# Recognition of a BON domain-containing protein by a nanobody

The target was a BON domain-containing protein from Motilibacter, or possibly one domain of it.

Target sequence: MSNWLTTARGNLVNLEQCVSIYVEQVPSDGAWGLRAEVVAGPANTVLGLGRFADEASARLALDAVRKRVAGLTSAHLDLRDEPSNW

Starting nanobody (VHH) sequence: QVQLVESGGGLVQAGGSLRLSCAASGAISRIRYMTWFRQAPGKEREFVAAVKLSSGSTTYLPSVKGRFTISRDNAKNTVYLQMSSLKPEDTAVYYCGGSLTDDPSDEDEIDYWGQGTQVTVSS

Backbone model:
């Protein structure tokens, strides 16, 4: 029932509380962030879920989240794993 | 896109005070936190203080809490770090950062950095 993800930092995020999940380039160093807006009281919170060297890796991670949310995969999604294994 | 410009660094005696400024310009509407980090020679950059721009809520490195105050001037798009009771161990380059996330103490979640300003505290 609960749809949880382990972030790259080892935190747990409830995917059912996410308003949006997206990929965004980090201007300071050009890395690519997988980020989520999460319902948190009267205002939403924006969390970094993972950080990737290139856009393709970040989009593979986003696709893994999409599949988990859609019920196409059942294994726990842990973003501490290498992005290339997704 | 976004520029962050620090000022106010310098040489000060232990026990003294300095006020650092960080002026933000450009496409700043998405910035959720402004933060200060510092880096001493041979050390990793470490979090010092952050302020949430929407609420004014603040967070501090424990070793500076009570001595440093972060604040914001909405009219000038500027954040300040008031440093008092300065100690030699506060000597570092101080960097202003802007984050698009709500994790302002994580260096990896800082989307924009200033160039840094040197603070030197002599004994």
């Amino acid at each position: 029932m609960s749809n949880w993800l382990t972030t790259a930092r080892g935190n747990l995020v409830n995917l059912e509380q996410c308003v949006s999940i997206y990929v965004e380039q980090v201007p300071s160093d050009g890395a690519w962030g997988l980020r989520a807006e999460v319902v948190a009281g009267p205002a939403n919170t924006v969390l970094g879920l993972g950080r990737f060297a290139d856009e393709a890796s970040a989009r593979l991670a986003l696709d893994a989240v999409r599949k988990r949310v859609a019920g196409l995969t059942s294994a726990h999604l842990d973003l501490r794993d290498e992005p290339s294994n997704w | 896109q976004v520029q962050l410009v620090e000022s106010g660094g310098g040489l000060v005696q232990a026990g003294g005070s300095l006020r650092l400024s960080c002026a933000a310009s450009g496409a700043i509407s998405r910035i959720r936190y402004m933060t200060w980090f510092r880096q001493a020679p041979g050390k990793e950059r470490e979090f010092v203080a952050a302020v949430k721009l929407s609420s004014g809520s603040t967070t501090y490195l424990p070793s500076v809490k009570g001595r440093f105050t972060i604040s914001r001037d909405n009219a000038k798009n500027t954040v300040y770090l008031q440093m008092s009771s300065l100690k030699p161990e506060d000597t570092a380059v101080y960097y202003c950062g802007g984050s698009l996330t709500d994790d302002p103490s994580d260096e990896d979640e800082i989307d924009y950095w200033g160039q840094g300003t040197q603070v030197t505290v002599s004994s």

The site comprised target strand residues Y22, E24 to V26, G33 to R35 and T45 to R51, with loop residues R9, P27, S28 and N44. Numbering runs sequentially along each chain, not by an antibody scheme, and every mutation was in the binder. All structures and binding outcomes here were computed, not measured.

## 1. Positions 102 and 109

The first variant changed D to N at position 102 and E to S at position 109, both in CDR3. D102 had touched target T45 and hydrogen-bonded to the V46 backbone, while E109 formed a salt bridge with target R35. On this prediction, the mutations would make binding much weaker. N102 kept its contacts but S109 had no steady partner, suggesting a cost from lost contact or lost negative charge.

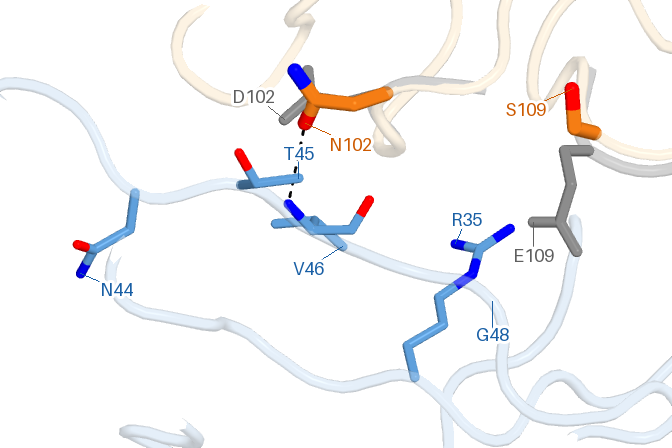
D to N at 102 and E to S at 109 (old side chains gray, new orange), with target R35, T45 and V46 in blue. Each close-up shows one of several predicted models, with close polar atoms joined by dashes; only those that persist from model to model count as bonds in the text.

## 2. Positions 106 and 111

The mutations were D to Y at position 106 and D to R at position 111. These aspartates had paired with target R9 and R35, respectively. Predicted affinity sank far below the running best. No reliable pose emerged, perhaps because R111 would face the like charge of target R35.

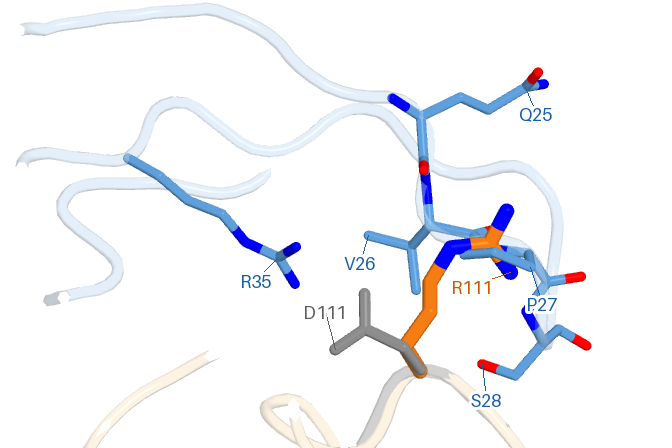
D to R at 111, overlaid on the earlier pose, with target P27, S28 and R35.

## 3. Positions 32 and 101

R to K at position 32, in CDR1, accompanied T to I at position 101. R32 had contacted target N44 and V46, and T101 lay against target R35 and V46. Modelled binding was worse than that of the running best. Those contacts survived and I101 added target L47 and G48, so the contacts did not explain the decline.

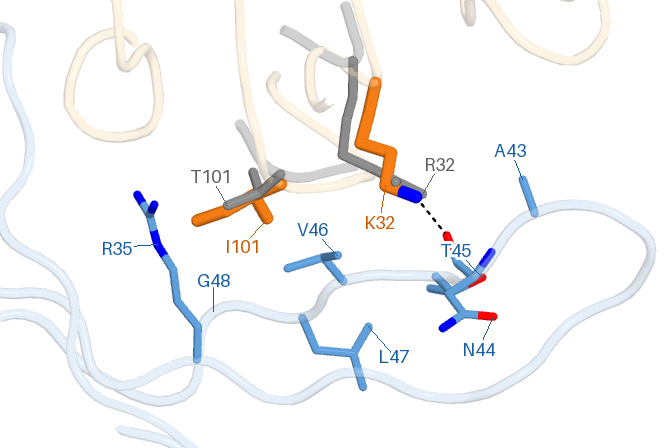
R to K at 32 and T to I at 101, with target R35, N44 and V46.

## 4. Positions 102 and 110

This variant changed D to L at position 102 and I to Y at position 110, whose backbones had hydrogen-bonded to target V46 and S28, respectively. Binding was predicted to be much weaker. The binder could not be placed with confidence; leucine may have suited the polar contacts at 102 poorly.

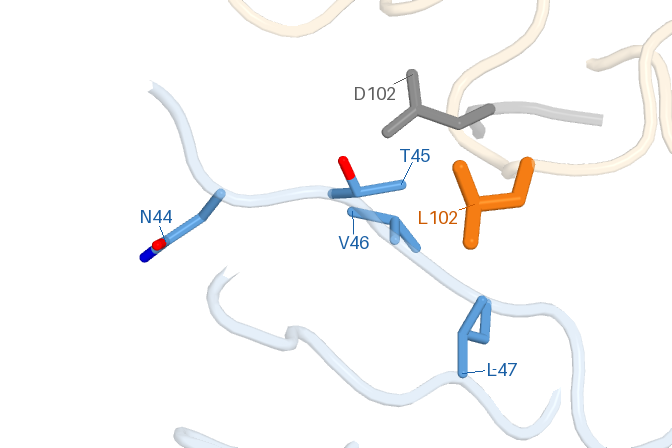
D to L at 102, with target T45 and V46.

## 5. Positions 30 and 108

R to K at position 30 came with D to A at position 108. R30 had formed a salt bridge with target E24, and D108 had rested against target R51, hydrogen-bonding through its own backbone. Computed affinity probably fell below the running best. A108 retained both interactions, but K30 only grazed target E24, suggesting that arginine's reach mattered.

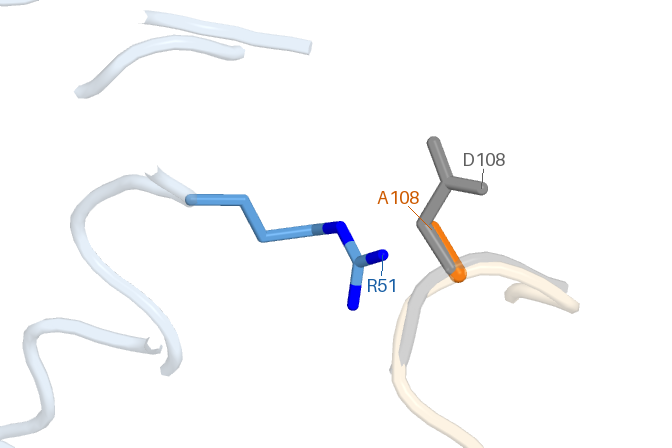
D to A at 108, with target R51.

## 6. Positions 100 and 108

The mutations were L to K at position 100 and D to T at position 108. L100 had only brushed target E24, R35 and V46, while D108 held target R51. Modelled binding was better than that of the running best, and both mutations were carried forward. T108 preserved its contacts, and K100 formed a salt bridge with target E24 that plausibly outweighed its closeness to the positive target R35.

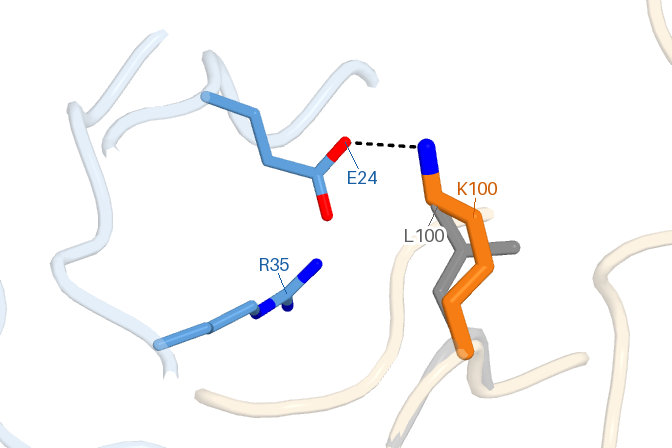
L to K at 100, with target E24 and R35.

## 7. Positions 32 and 112

R to I at position 32 accompanied Y to N at position 112. R32 had bonded to the target N44 backbone and touched V46, while Y112 lay against target P27. On this prediction, the pair would weaken binding. I32 kept only target V46, and N112 scarcely reached P27. Either the missing hydrogen bond or the lost aromatic packing could have been responsible.

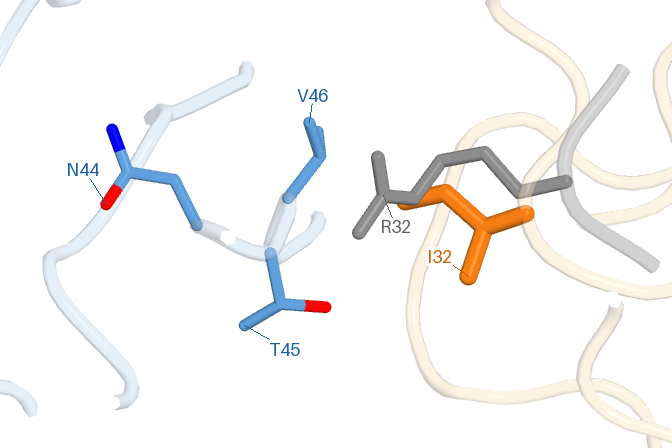
R to I at 32, with target N44 and V46.

## 8. Positions 100 and 102

This variant changed K to G at position 100 and D to G at position 102. K100 had paired with target E24, and D102 had lain along target T45 and V46. Predicted affinity dropped far below the running best. The pose was uncertain, possibly because the glycines removed side-chain contacts and loosened CDR3.

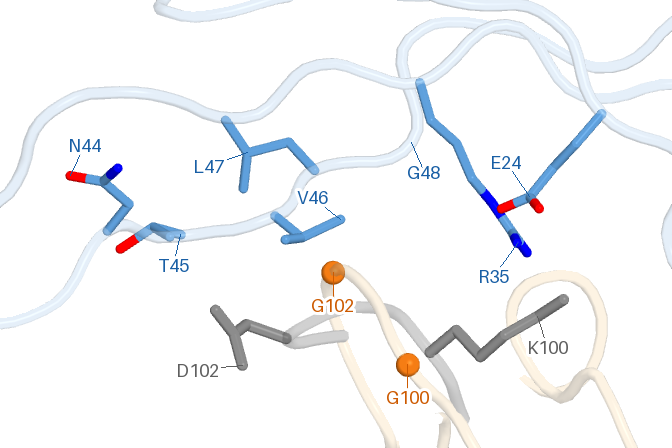
K to G at 100 and D to G at 102, overlaid on the earlier pose, with target E24, T45 and V46.

## 9. Positions 104 and 109

P to Y at position 104 came with E to W at position 109. P104 had no stable target contact, whereas E109 paired with target R35. Computed binding surpassed that of the running best, and both mutations were kept. Y104 found no steady partner, but W109 spread across target V26, G33, R35, G48, G50 and R51. Glycines leave room for a flat ring, and this packing probably more than repaid the lost salt bridge.

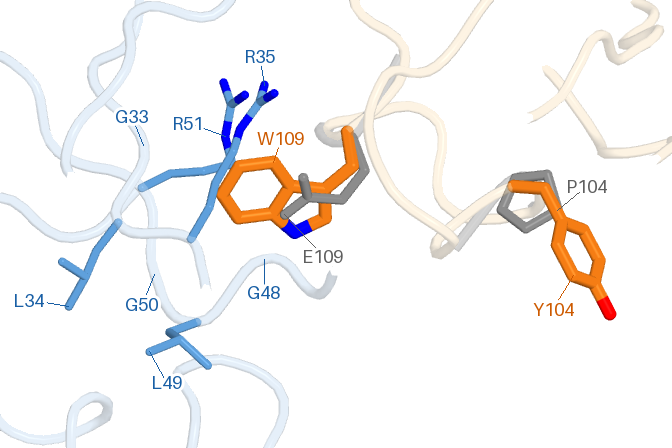
E to W at 109 and P to Y at 104, with target G33, R35, G48 and G50.

## 10. Positions 53 and 108

The mutations were L to T at position 53, in CDR2, and T to D at position 108. L53 had no lasting contact, and T108 held target R51. Binding was predicted to strengthen, and this variant became the running best. T53 remained uninvolved, while the restored D108 kept target R51 and now formed a salt bridge with target R9, the likelier source of the gain.

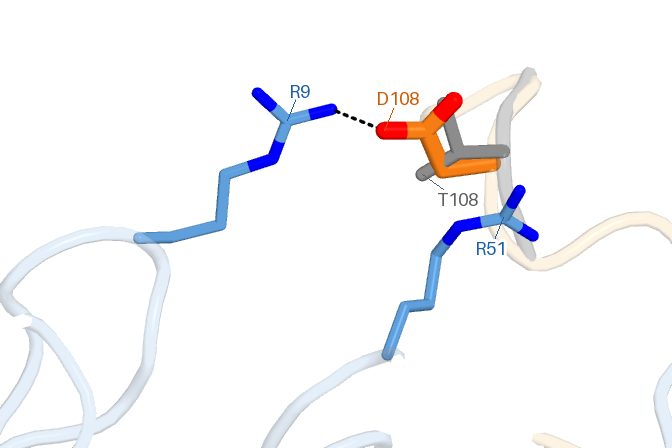
T to D at 108, with target R9 and R51.

## 11. Positions 30 and 112

R to Y at position 30 accompanied Y to E at position 112. The old residues had engaged target E24 and P27, respectively. Expected affinity fell far below the running best. E112 still touched target P27, but Y30 had no steady contact, pointing to the lost salt bridge as a likely cost.

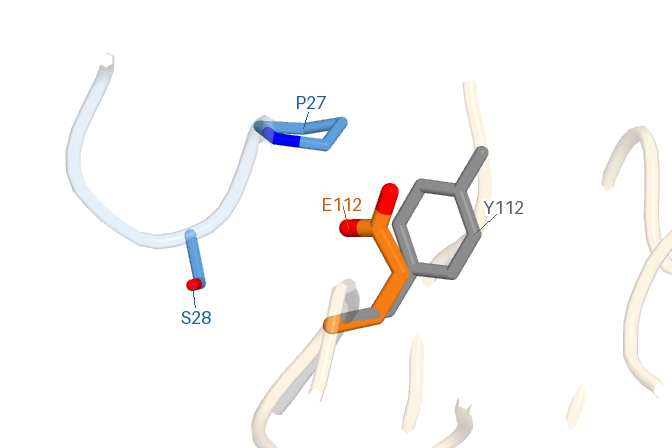
Y to E at 112, with target P27 and S28.

## 12. Positions 32 and 111

This variant changed R to T at position 32 and D to R at position 111. R32 had contacted target N44 and V46, and D111 had engaged target P27, S28 and R35. Modelled binding was far worse than that of the running best. No dependable pose resulted, again consistent with repulsion from target R35, although the charge reversal was not tested alone.

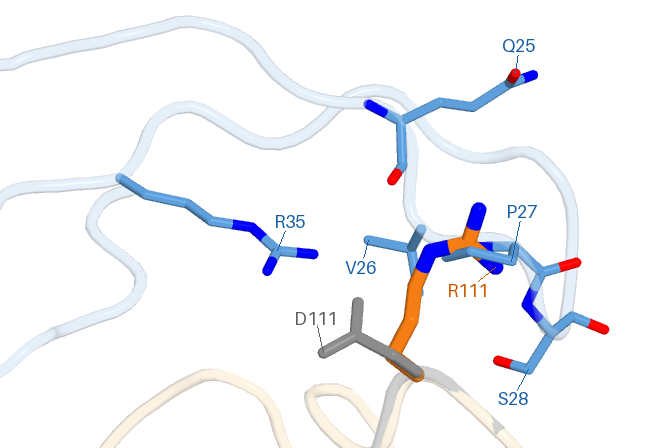
D to R at 111, overlaid on the earlier pose, with target P27, S28 and R35.

## 13. Positions 103 and 108

D to S at position 103 came with D to Y at position 108. D103 had hydrogen-bonded to the target G48 backbone, and D108 had engaged target R9 and R51. On this prediction, binding would be much weaker. Both positions lost their polar bonds, although Y108 lay against target A8, R9, R51 and W86. Binder W109 left target V26, G33 and R35, suggesting that the loop had shifted.

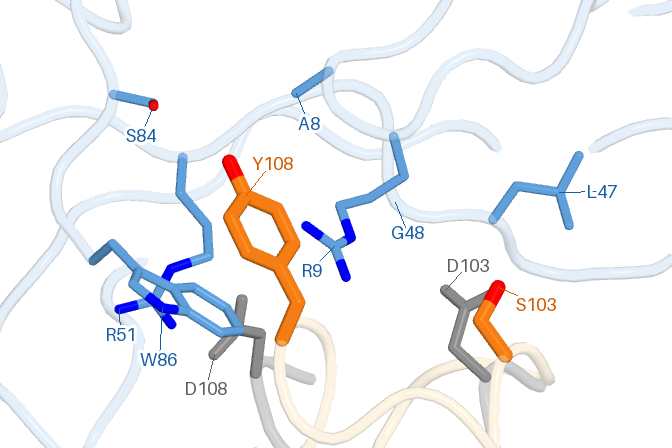
D to S at 103 and D to Y at 108, with target R9, G48 and R51.

## 14. Positions 32 and 103

The mutations were R to G at position 32 and D to Y at position 103. The old residues had bonded to the target backbone at N44 and G48, respectively. Predicted affinity sank far below the running best. Y103 kept its bond and added target T7 and R9, but G32 lost contact and binder D108 lost its salt bridge. Those losses apparently dominated.

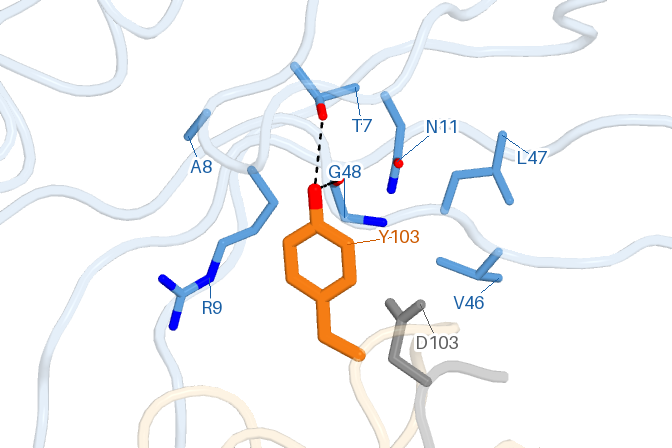
D to Y at 103, with target T7, R9 and G48.

## 15. Positions 100 and 101

K to R at position 100 accompanied T to F at position 101. K100 had paired with target E24, and T101 had touched target R35 and V46. Computed binding was far poorer than that of the running best. Both replacements kept these partners, but binder R32 lost its contacts, and binder D103 replaced D111 in pairing with target R35. The added bulk may have disturbed neighbouring interactions.

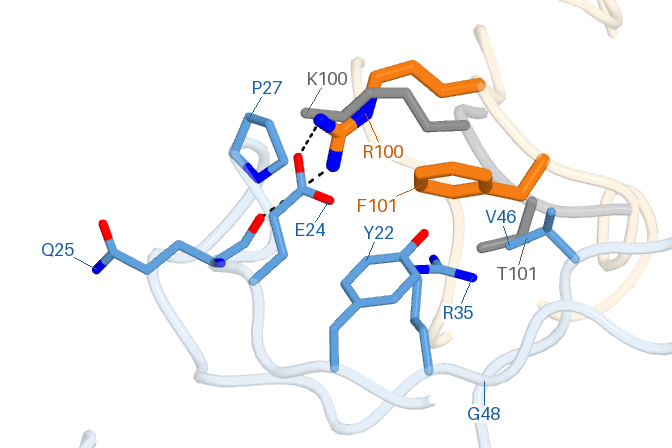
K to R at 100 and T to F at 101, with target E24, R35 and V46.

## 16. Positions 102 and 111

This variant changed D to T at position 102 and D to S at position 111. Their backbones had bonded to target V46 and S28, respectively, and D111 had paired with target R35. The mutations were predicted to weaken binding greatly. No trustworthy pose was found; losing negative charge beside an arginine-rich surface was a plausible cause.

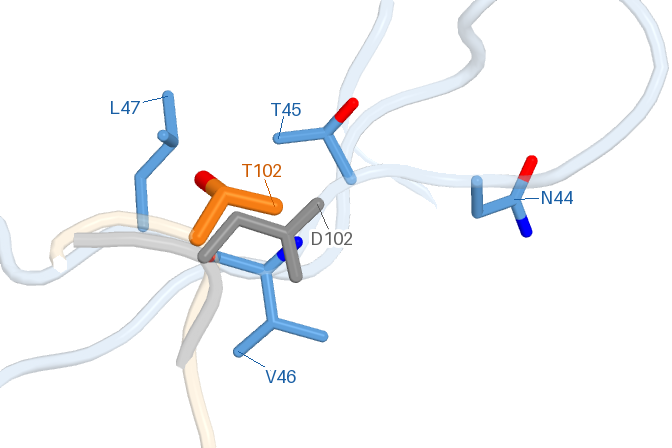
D to T at 102, overlaid on the earlier pose, with target T45 and V46.

## 17. Positions 100 and 101

K to I at position 100 came with T to P at position 101. K100 had bridged to target E24, while T101 rested on target R35 and V46. Modelled affinity fell far below the running best. I100 touched only target V46, while P101 kept its contacts and added target L47. The lost salt bridge or proline's rigid backbone may have been to blame.

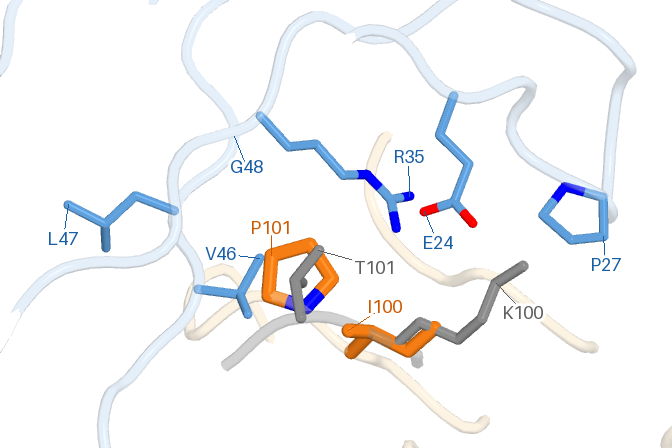
K to I at 100 and T to P at 101, with target E24, R35 and V46.

## What the target wants from a binder

Variant 10 was best overall, with far better predicted binding than the start and a confidently modelled interface. It carried L to T at position 53, L to K at position 100, P to Y at position 104 and E to W at position 109.

Final sequence: QVQLVESGGGLVQAGGSLRLSCAASGAISRIRYMTWFRQAPGKEREFVAAVKTSSGSTTYLPSVKGRFTISRDNAKNTVYLQMSSLKPEDTAVYYCGGSKTDDYSDEDWIDYWGQGTQVTVSS

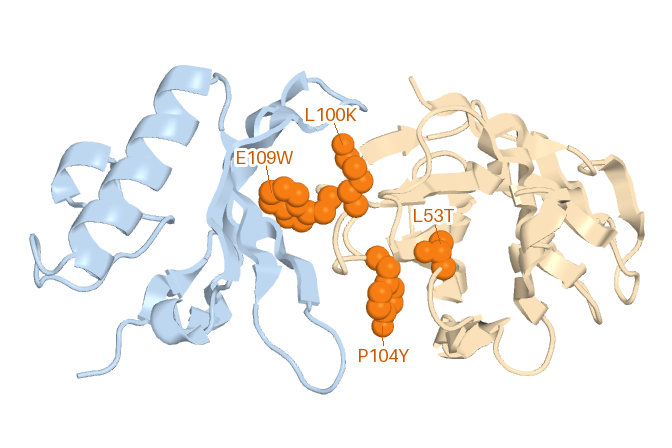
The final complex, with the target pale blue, the binder pale orange and side chains differing from the start as orange spheres.

Mutations came in pairs, so individual roles remain inferences. The predictions favor matched charges: binder R30 and K100 facing target E24, aspartates at 106 and 108 facing target R9, and aspartate at 111 facing target R35. They also favor tryptophan at 109 over the target's glycine-rich strands and tyrosine at 112 against target P27. Binder R32, D102 and D103 supply hydrogen bonds to the target backbone at N44, V46 and G48, with a compact threonine preferred at 101.

The predictions disfavor replacing the arginines at 30 and 32, removing the aspartates at 102, 103 or 111, and placing bulky or rigid residues at 101. Added packing was generally no substitute for these polar contacts.